Biochemist: The target is a winged helix-turn-helix transcriptional regulator from Actinomycetes, possibly just one domain: MSGLSTAVRVRILAHLLDSPATVTELTQDLGLSQAAVSNHLRILRHLNLAKGTREGKNVVYSLPDNHVRTMISEIFEHIQHEDDDFQ

The starting binder is this nanobody, numbered sequentially along its chain: QVQLVESGGGLVQAGGSLRLSCAASRRISNIFRFAWFRQAPGKEREFVAKILLLIDLITYGDSVKGRFTISRDKGKNTVYLQMDSLKPEDTAVYYCAAVSISSPAYDESGFDYWGQGTQVTVSS

A model of the two together, with the target as the first chain:
């Protein structure tokens, strides 16, 4: 996976860091299948890295709290740092 | 300190095209989001387009979808806005903005860095 793509869970977390999203929005925005997005969100929920909130007919996913947001942003800062070093 | 500088603005007839550039004064390894905004006299600043650099996720404002394209040079701190099918209502000062992933502002759709703006005028 040498710099060509970001792992699916990393891409989902990056989207959620920017804004909450439904499964449909994640599939459309990230170009992923609904099955892949749903499966990764299930894993992220088990890890307490995402939460789902029912809003009308849809479940909206978000980062669960500011502690998780801080942790995720620090990880992404490292990823961006290493990516720049290889370009 | 990061400075953003827009260029490429000018006067163009309706239906025409312009390409705006936004450059950072130095390489930025931690930018999370670049965005374009515009502001016409007497109006509130309007969102035009954004790109999340880590995953290259692009979002457009409704008024410009299908006519404007945001892009960037990988490896350079430069973002572009290609504006096609321009209309008089696109007349505004266009600003680029950026936020670092290490900044508190990124998590509320805020921005740390703003350019001075470049004027785009579309004549009818």
């Amino acid at each position: 996976m040498s710099g060509l793509s970001t792992a699916v869970r990393v891409r989902i977390l990056a989207h959620l860091l920017d804004s909450p999203a439904t499964v449909t929005e994640l599939t459309q925005d990230l170009g992923l299948s609904q099955a892949a997005v749903s499966n990764h969100l299930r894993i992220l929920r088990h890890l307490n890295l995402a939460k789902g909130t029912r809003e009308g007919k849809n479940v909206v996913y978000s980062l669960p709290d500011n502690h998780v947001r801080t942790m995720i942003s620090e990880i992404f800062e490292h990823i961006q740092h290493e990516d720049d070093d290889f370009q | 300190q990061v400075q953003l500088v827009e260029s490429g603005g000018g006067l163009v007839q309706a239906g025409g095209s312009l390409r705006l550039s936004c450059a950072a004064s130095r390489r930025i390894s931690n930018i999370f989001r670049f965005a374009w905004f515009r502001q016409a006299p007497g109006k509130e600043r309007e969102f035009v387009a954004k790109i999340l650099l880590l995953i290259d996720l692009i979002t457009y404002g409704d008024s410009v979808k299908g006519r404007f394209t945001i892009s960037r040079d990988k490896g350079k701190n430069t973002v572009y806005l290609q504006m096609d099918s321009l209309k008089p209502e696109d007349t505004a000062v266009y600003y680029c903005a950026a936020v670092s992933i290490s900044s508190p502002a990124y998590d509320e759709s805020g921005f740390d860095y703003w350019g001075q703006g470049t004027q785009v005028t579309v004549s009818s």

Where does it sit?

Structural biologist: On a mostly helical surface. The target's Asp18 forms salt bridges with the binder's Arg33 and Lys50, while CDR3 reaches toward the target's Arg69, Ser73 and Phe76. All structures and binding outcomes here are computed, not measured.

Biochemist: What does F34V/E108P do? Neither Phe34 in CDR1 nor Glu108 in CDR3 has a steady target contact.

Structural biologist: Predicted binding is improved, making this the working design, the baseline until something beats it. Pro108 packs against the target's Arg69, while Val34 makes no steady contact. Salt bridges from binder Arg27 and Asp107 disappear. Proline may steady the loop, but the swaps' contributions cannot be separated.

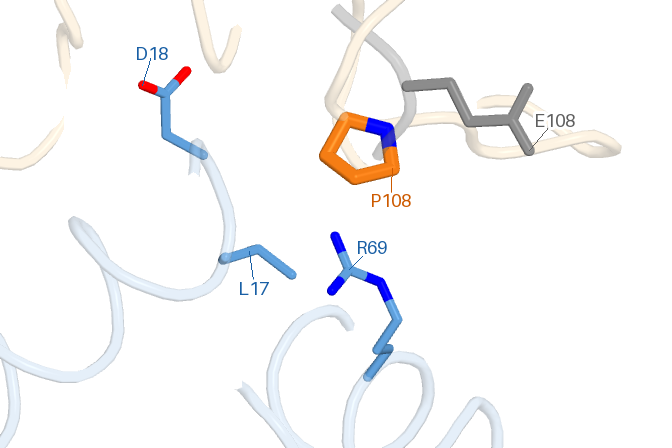
E108P near target Leu17, Asp18 and Arg69, with the old side chain gray, the new one orange and target residues blue. In every panel, a dashed line is a polar contact in that particular model; only those that persist from model to model count as bonds in the text.

Biochemist: And N30Y? Asn30 in CDR1 rests against the target's Glu77.

Structural biologist: It is predicted to be harmful. Tyrosine also reaches target His81, but the pose shifts and binder Ile101 loses target Leu17 and Ser73. The ring may be too bulky here.

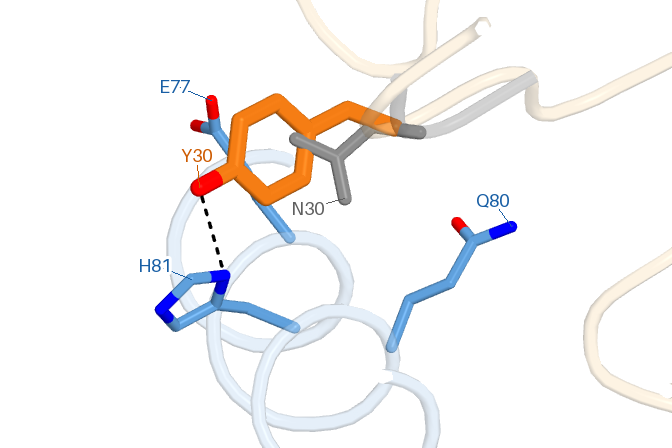
N30Y beside target Glu77, Gln80 and His81.

Biochemist: What about I31L/L52V/P104V? Ile31's backbone hydrogen-bonds to target Gln80, Leu52 in CDR2 touches target Asp18, and Pro104 in CDR3 has no steady partner.

Structural biologist: This variant is expected to enhance affinity and becomes the working design. Leu31 and Val52 keep those contacts. In a shifted pose, Val104 meets target Leu17, and the backbones of Val104 and Ala105 hydrogen-bond to target Arg69. Removing proline may let CDR3 settle better, though no swap is isolated.

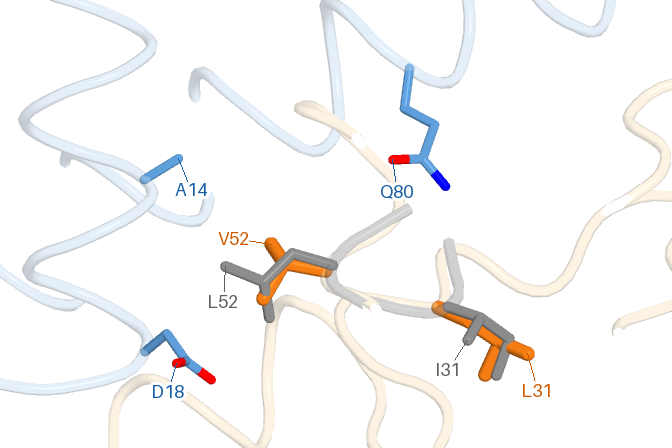
I31L and L52V with target Ala14, Asp18 and Gln80.

Biochemist: How does V52T/P108V fare? Val52 lies against target Asp18, and Pro108 against target Arg69.

Structural biologist: Predicted binding is greatly reduced. Thr52 hydrogen-bonds to Asp18, but Val108 loses Arg69, and Ala105 stops packing there too. The new bond apparently cannot offset a looser CDR3.

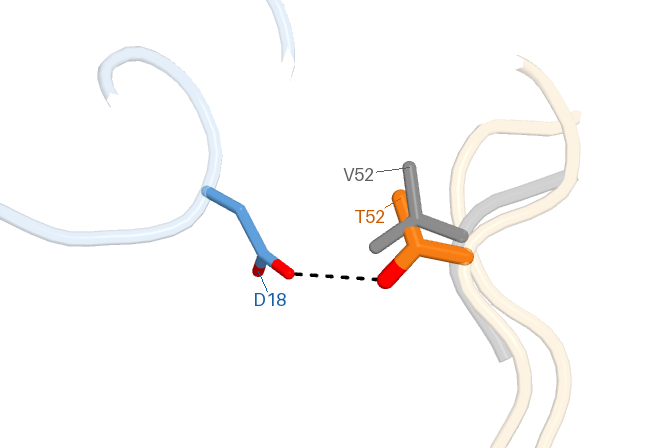
V52T next to target Asp18.

Biochemist: Take R33S/L57I. Arg33 pairs with target Asp18, and Leu57 in CDR2 touches target His15 and Asp29.

Structural biologist: It is predicted to be very harmful. Ile57 adds target Leu30, but Ser33 loses the salt bridge, and Leu31 loses its bond to target Gln80. The missing charge is a plausible cause, though isoleucine may contribute.

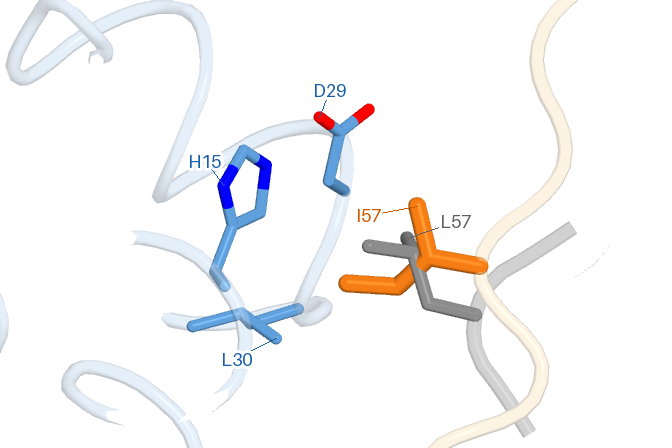
L57I among target His15, Asp29 and Leu30.

Biochemist: And F32N/A105D? Phe32 covers target Leu17 and Asp18, while Ala105 packs and hydrogen-bonds with target Arg69.

Structural biologist: That is expected to reduce affinity sharply. Asn32 only grazes its partners, Asp105 has no steady contact, and the pose moves, breaking Lys50's salt bridge. Asparagine probably cannot replace the ring's broad surface, and aspartate forms no charge pair with Arg69.

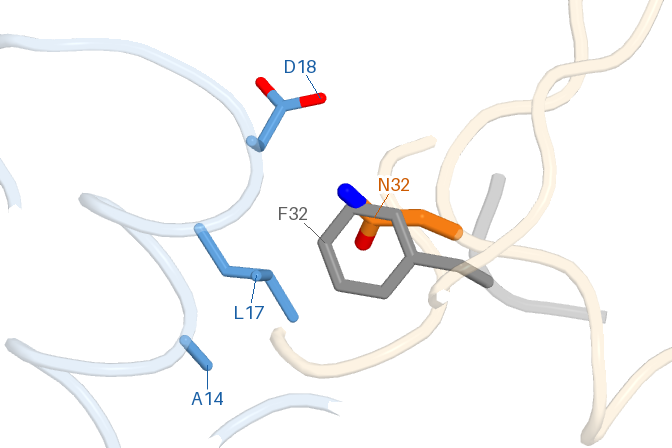
F32N with target Ala14, Leu17 and Asp18.

Biochemist: What happens with K50R/V52F/Y106H? Lys50 and Val52 both meet target Asp18, and Tyr106 in CDR3 now just brushes target Thr70.

Structural biologist: Predicted binding is much reduced. Arg50 loses the salt bridge despite keeping the charge, and His106 has no steady partner. Phe52 still touches Asp18, but the pose shifts and Phe32 loses its packing. Crowding around Asp18 is one possible explanation.

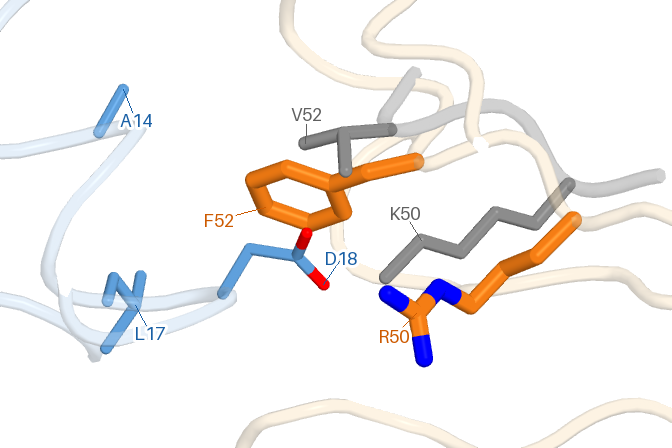
V52F and K50R near target Ala14, Leu17 and Asp18.

Biochemist: Consider A105T/Y106A, replacing the alanine on target Arg69 and the tyrosine grazing target Thr70.

Structural biologist: The pair is predicted to be harmful. Thr105 still packs on Arg69 but loses the backbone hydrogen bond, and Ala106 makes no steady contact. Either branching at 105 or losing the ring could unsettle the loop.

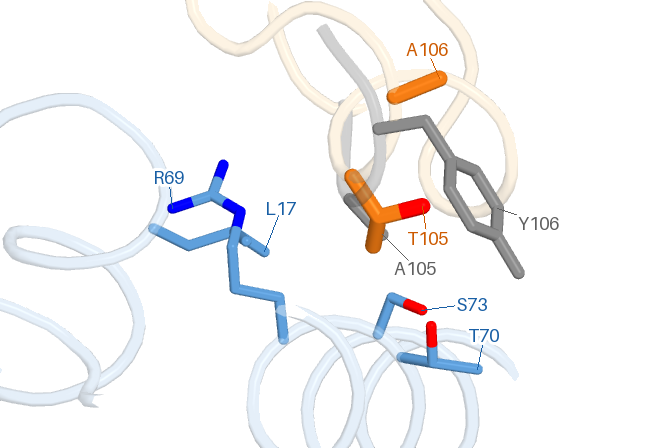
A105T and Y106A with target Leu17, Arg69, Thr70 and Ser73.

Biochemist: How about R33Q/V52L/Y106M? Arg33 and Val52 engage target Asp18, while Tyr106 skims target Thr70.

Structural biologist: It is expected to reduce affinity substantially. Leu52 keeps its contact, but Gln33 scarcely reaches Asp18, Met106 has no steady partner, and Leu31's hydrogen bond goes. Neutral glutamine cannot form a salt bridge, which likely explains part of the loss.

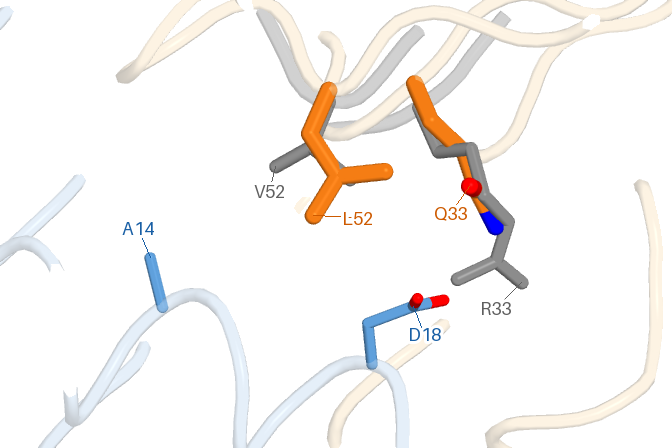
V52L and R33Q beside target Ala14 and Asp18.

Biochemist: And L57I/Y106P? Leu57 sits on target His15 and Asp29, and Tyr106 lightly touches target Thr70.

Structural biologist: Predicted binding is greatly reduced. Ile57 again adds target Leu30, while Pro106 contacts nothing steadily. Those contacts do not explain the drop. Proline might distort CDR3, but isoleucine is not cleared.

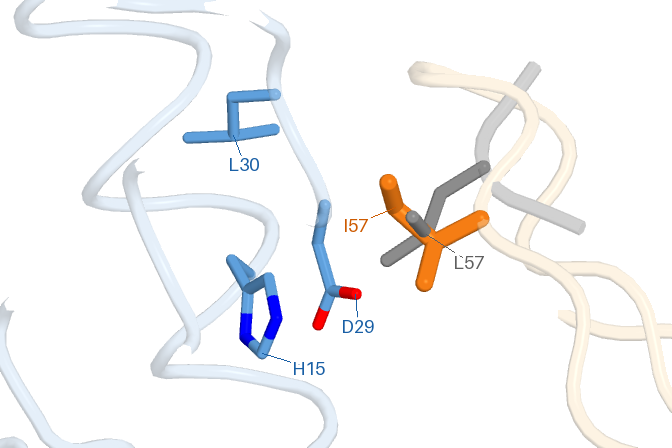
L57I with target His15, Asp29 and Leu30.

Biochemist: What does V104Y do? Val104 packs against target Leu17, and its backbone bonds to target Arg69.

Structural biologist: This single swap is predicted to be very harmful. Tyrosine packs on target Leu17 and Asp18 and hydrogen-bonds to their backbone, but the Arg69 bond is gone, and Ile101 leaves target Gln80. The large ring probably pulls CDR3 out of position.

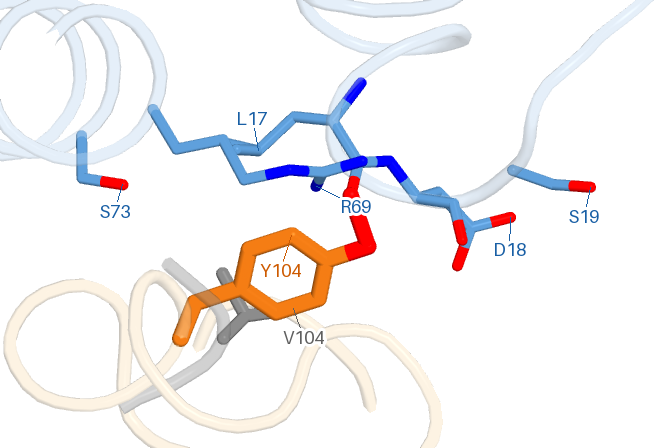
V104Y amid target Leu17, Asp18, Ser19, Arg69 and Ser73.

Biochemist: What about Y106F, at the residue brushing target Thr70?

Structural biologist: Predicted binding is essentially unchanged, so the working design keeps tyrosine. Phenylalanine makes the same faint contact, suggesting the hydroxyl is dispensable. The ring may matter, but every other replacement here comes with additional swaps.

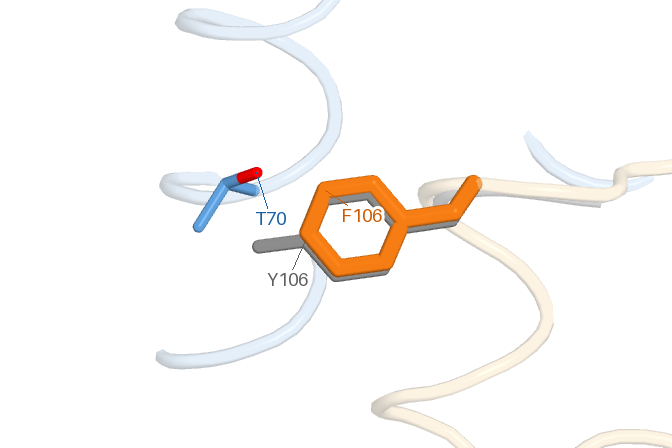
Y106F near target Thr70.

Biochemist: And I28T/R33N? Ile28 in CDR1 has no steady partner, and Arg33 pairs with target Asp18.

Structural biologist: It is expected to reduce affinity. Thr28 grazes target Gln80, and Asn33 barely reaches Asp18. Arg27 regains its salt bridge to target Asp84, apparently without making up for the one lost at Asp18.

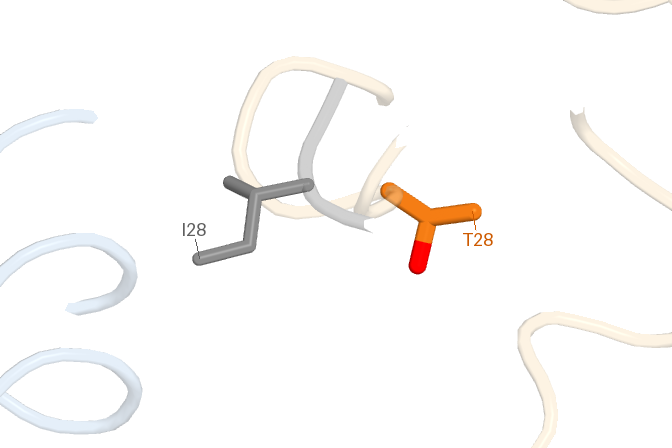
I28T, with the old binder laid onto the new pose and no target residue close enough to draw.

Biochemist: How does R27K/L54Q fare? Arg27 in CDR1 hydrogen-bonds to the backbone of target Asp84, and Leu54 in CDR2 lies on target Phe76.

Structural biologist: Predicted binding is reduced. Lys27 merely packs against Asp84, and Leu31 loses its hydrogen bond. Gln54 still meets Phe76, but a polar amide probably suits that hydrophobic surface less well.

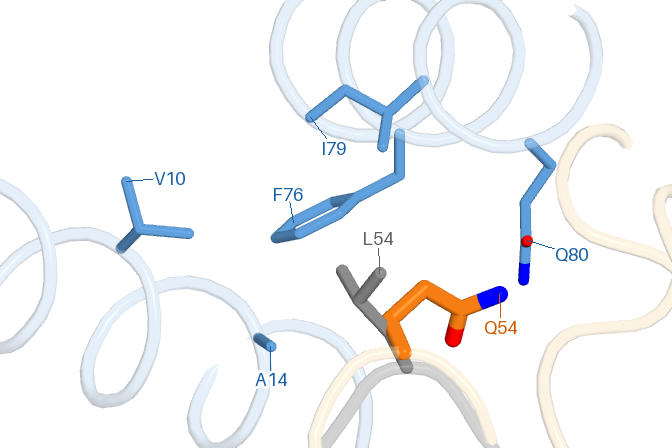
L54Q with target Val10, Ala14, Phe76, Ile79 and Gln80.

Biochemist: And R27Q, at that same arginine bonded to target Asp84?

Structural biologist: It is predicted to be harmless, with no gain, so Arg27 stays. Glutamine has no steady contact, suggesting the bond contributes little. That points toward L54Q in the previous variant, without proving it.

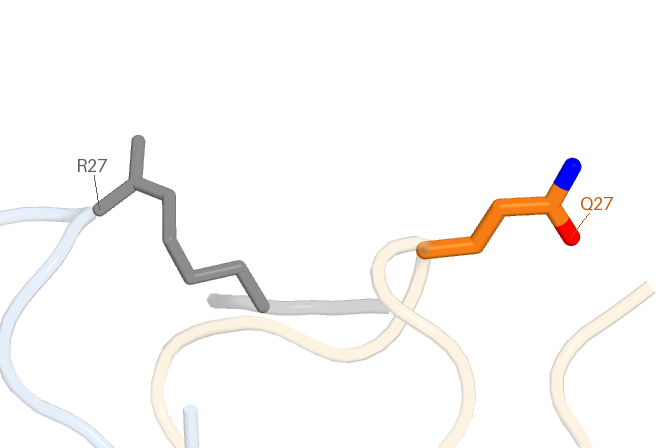
R27Q, with the old binder overlaid on the new pose and no target residue near enough to show.

Biochemist: Take L31T/K50H/V52K. Leu31's backbone bonds to target Gln80, while Lys50 and Val52 meet target Asp18.

Structural biologist: That is predicted to be very harmful. No reliable pose emerges, so the new contacts are unknown. Perhaps a lysine at 52 cannot substitute for the one at 50.

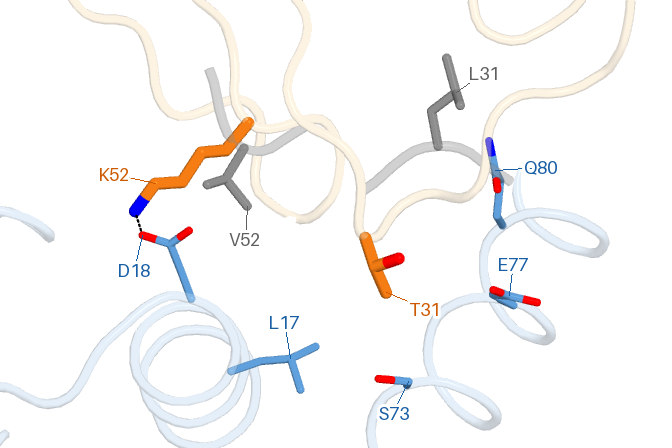
V52K and L31T with target Leu17, Asp18, Ser73, Glu77 and Gln80.

Biochemist: What about L54F/L57K/A105D? Leu54 touches target Phe76, Leu57 target His15 and Asp29, and Ala105 target Arg69.

Structural biologist: Predicted binding is sharply reduced. In a shifted pose, Phe54 trades Phe76 for target Val10, Ala14, Ile79 and Gln80, and Lys57 gains a salt bridge to target Asp18. However, Asp105 only grazes Arg69, Pro108 leaves it, and Leu31's bond breaks. Those losses seem to outweigh the gains.

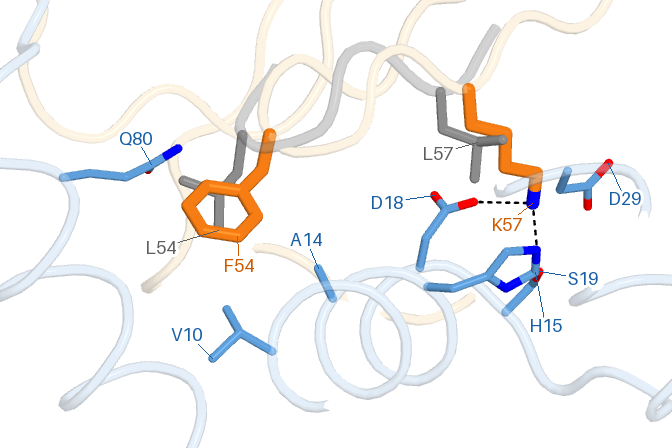
L54F and L57K among target Val10, Ala14, His15, Asp18, Ser19, Asp29 and Gln80.

Biochemist: And S100R? Ser100 in CDR3 has no steady target contact.

Structural biologist: It is predicted to be helpful and joins the working design. Arg100 has no steady partner either, so contacts do not explain the gain. Loop shape or longer-range attraction to acidic target residues might.

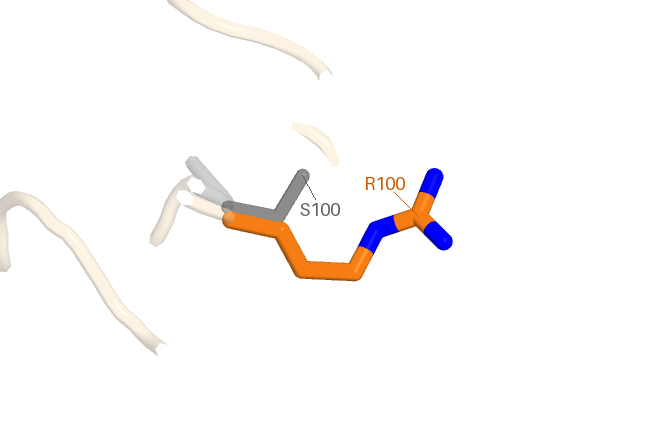
S100R, with no target residue close enough to draw.

Biochemist: Which design is best overall?

Structural biologist: The one carrying I31L/F34V/L52V/S100R/P104V/E108P: QVQLVESGGGLVQAGGSLRLSCAASRRISNLFRVAWFRQAPGKEREFVAKIVLLIDLITYGDSVKGRFTISRDKGKNTVYLQMDSLKPEDTAVYYCAAVRISSVAYDPSGFDYWGQGTQVTVSS

Its predicted binding is greatly improved over the start, and its modelled interface is confident. The target's Phe86 also nestles against binder Ala24, Leu31, Val34 and Asn77, and forms a backbone hydrogen bond with Ile28.

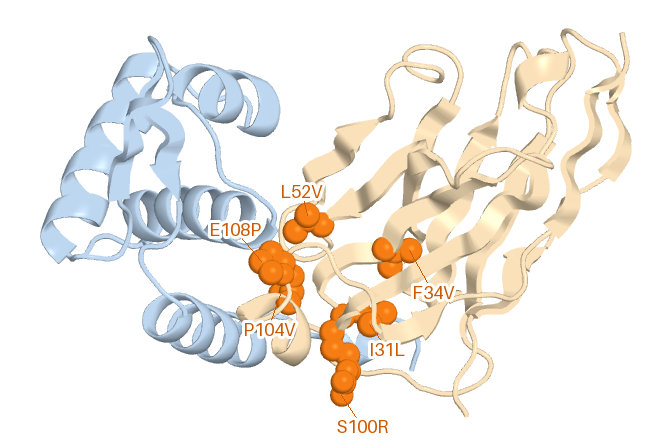
The whole final complex, target pale blue and binder pale orange, with side chains that differ from the start as orange spheres.

Biochemist: So what does this target want from a binder?

Structural biologist: The predictions favor Arg33 and Lys50 pairing with target Asp18, flanked by aromatic Phe32 and compact Val52. They favor Val104, Ala105 and Pro108 fitting closely around target Arg69, hydrophobic Leu54 and Ile101 on target Phe76, and the backbone at 31 bonded to target Gln80. Arginine is preferred to serine at 100, while 27 tolerates glutamine and 106 phenylalanine.

The clearest things to avoid are tyrosines at 30 and 104. Neutral residues at 33, aspartate at 105, isoleucine at 57 and removing the ring at 32 or 106 also look unfavorable, though only combined variants show this. New contacts generally do not pay in these predictions when they cost the hold on Asp18 or Arg69.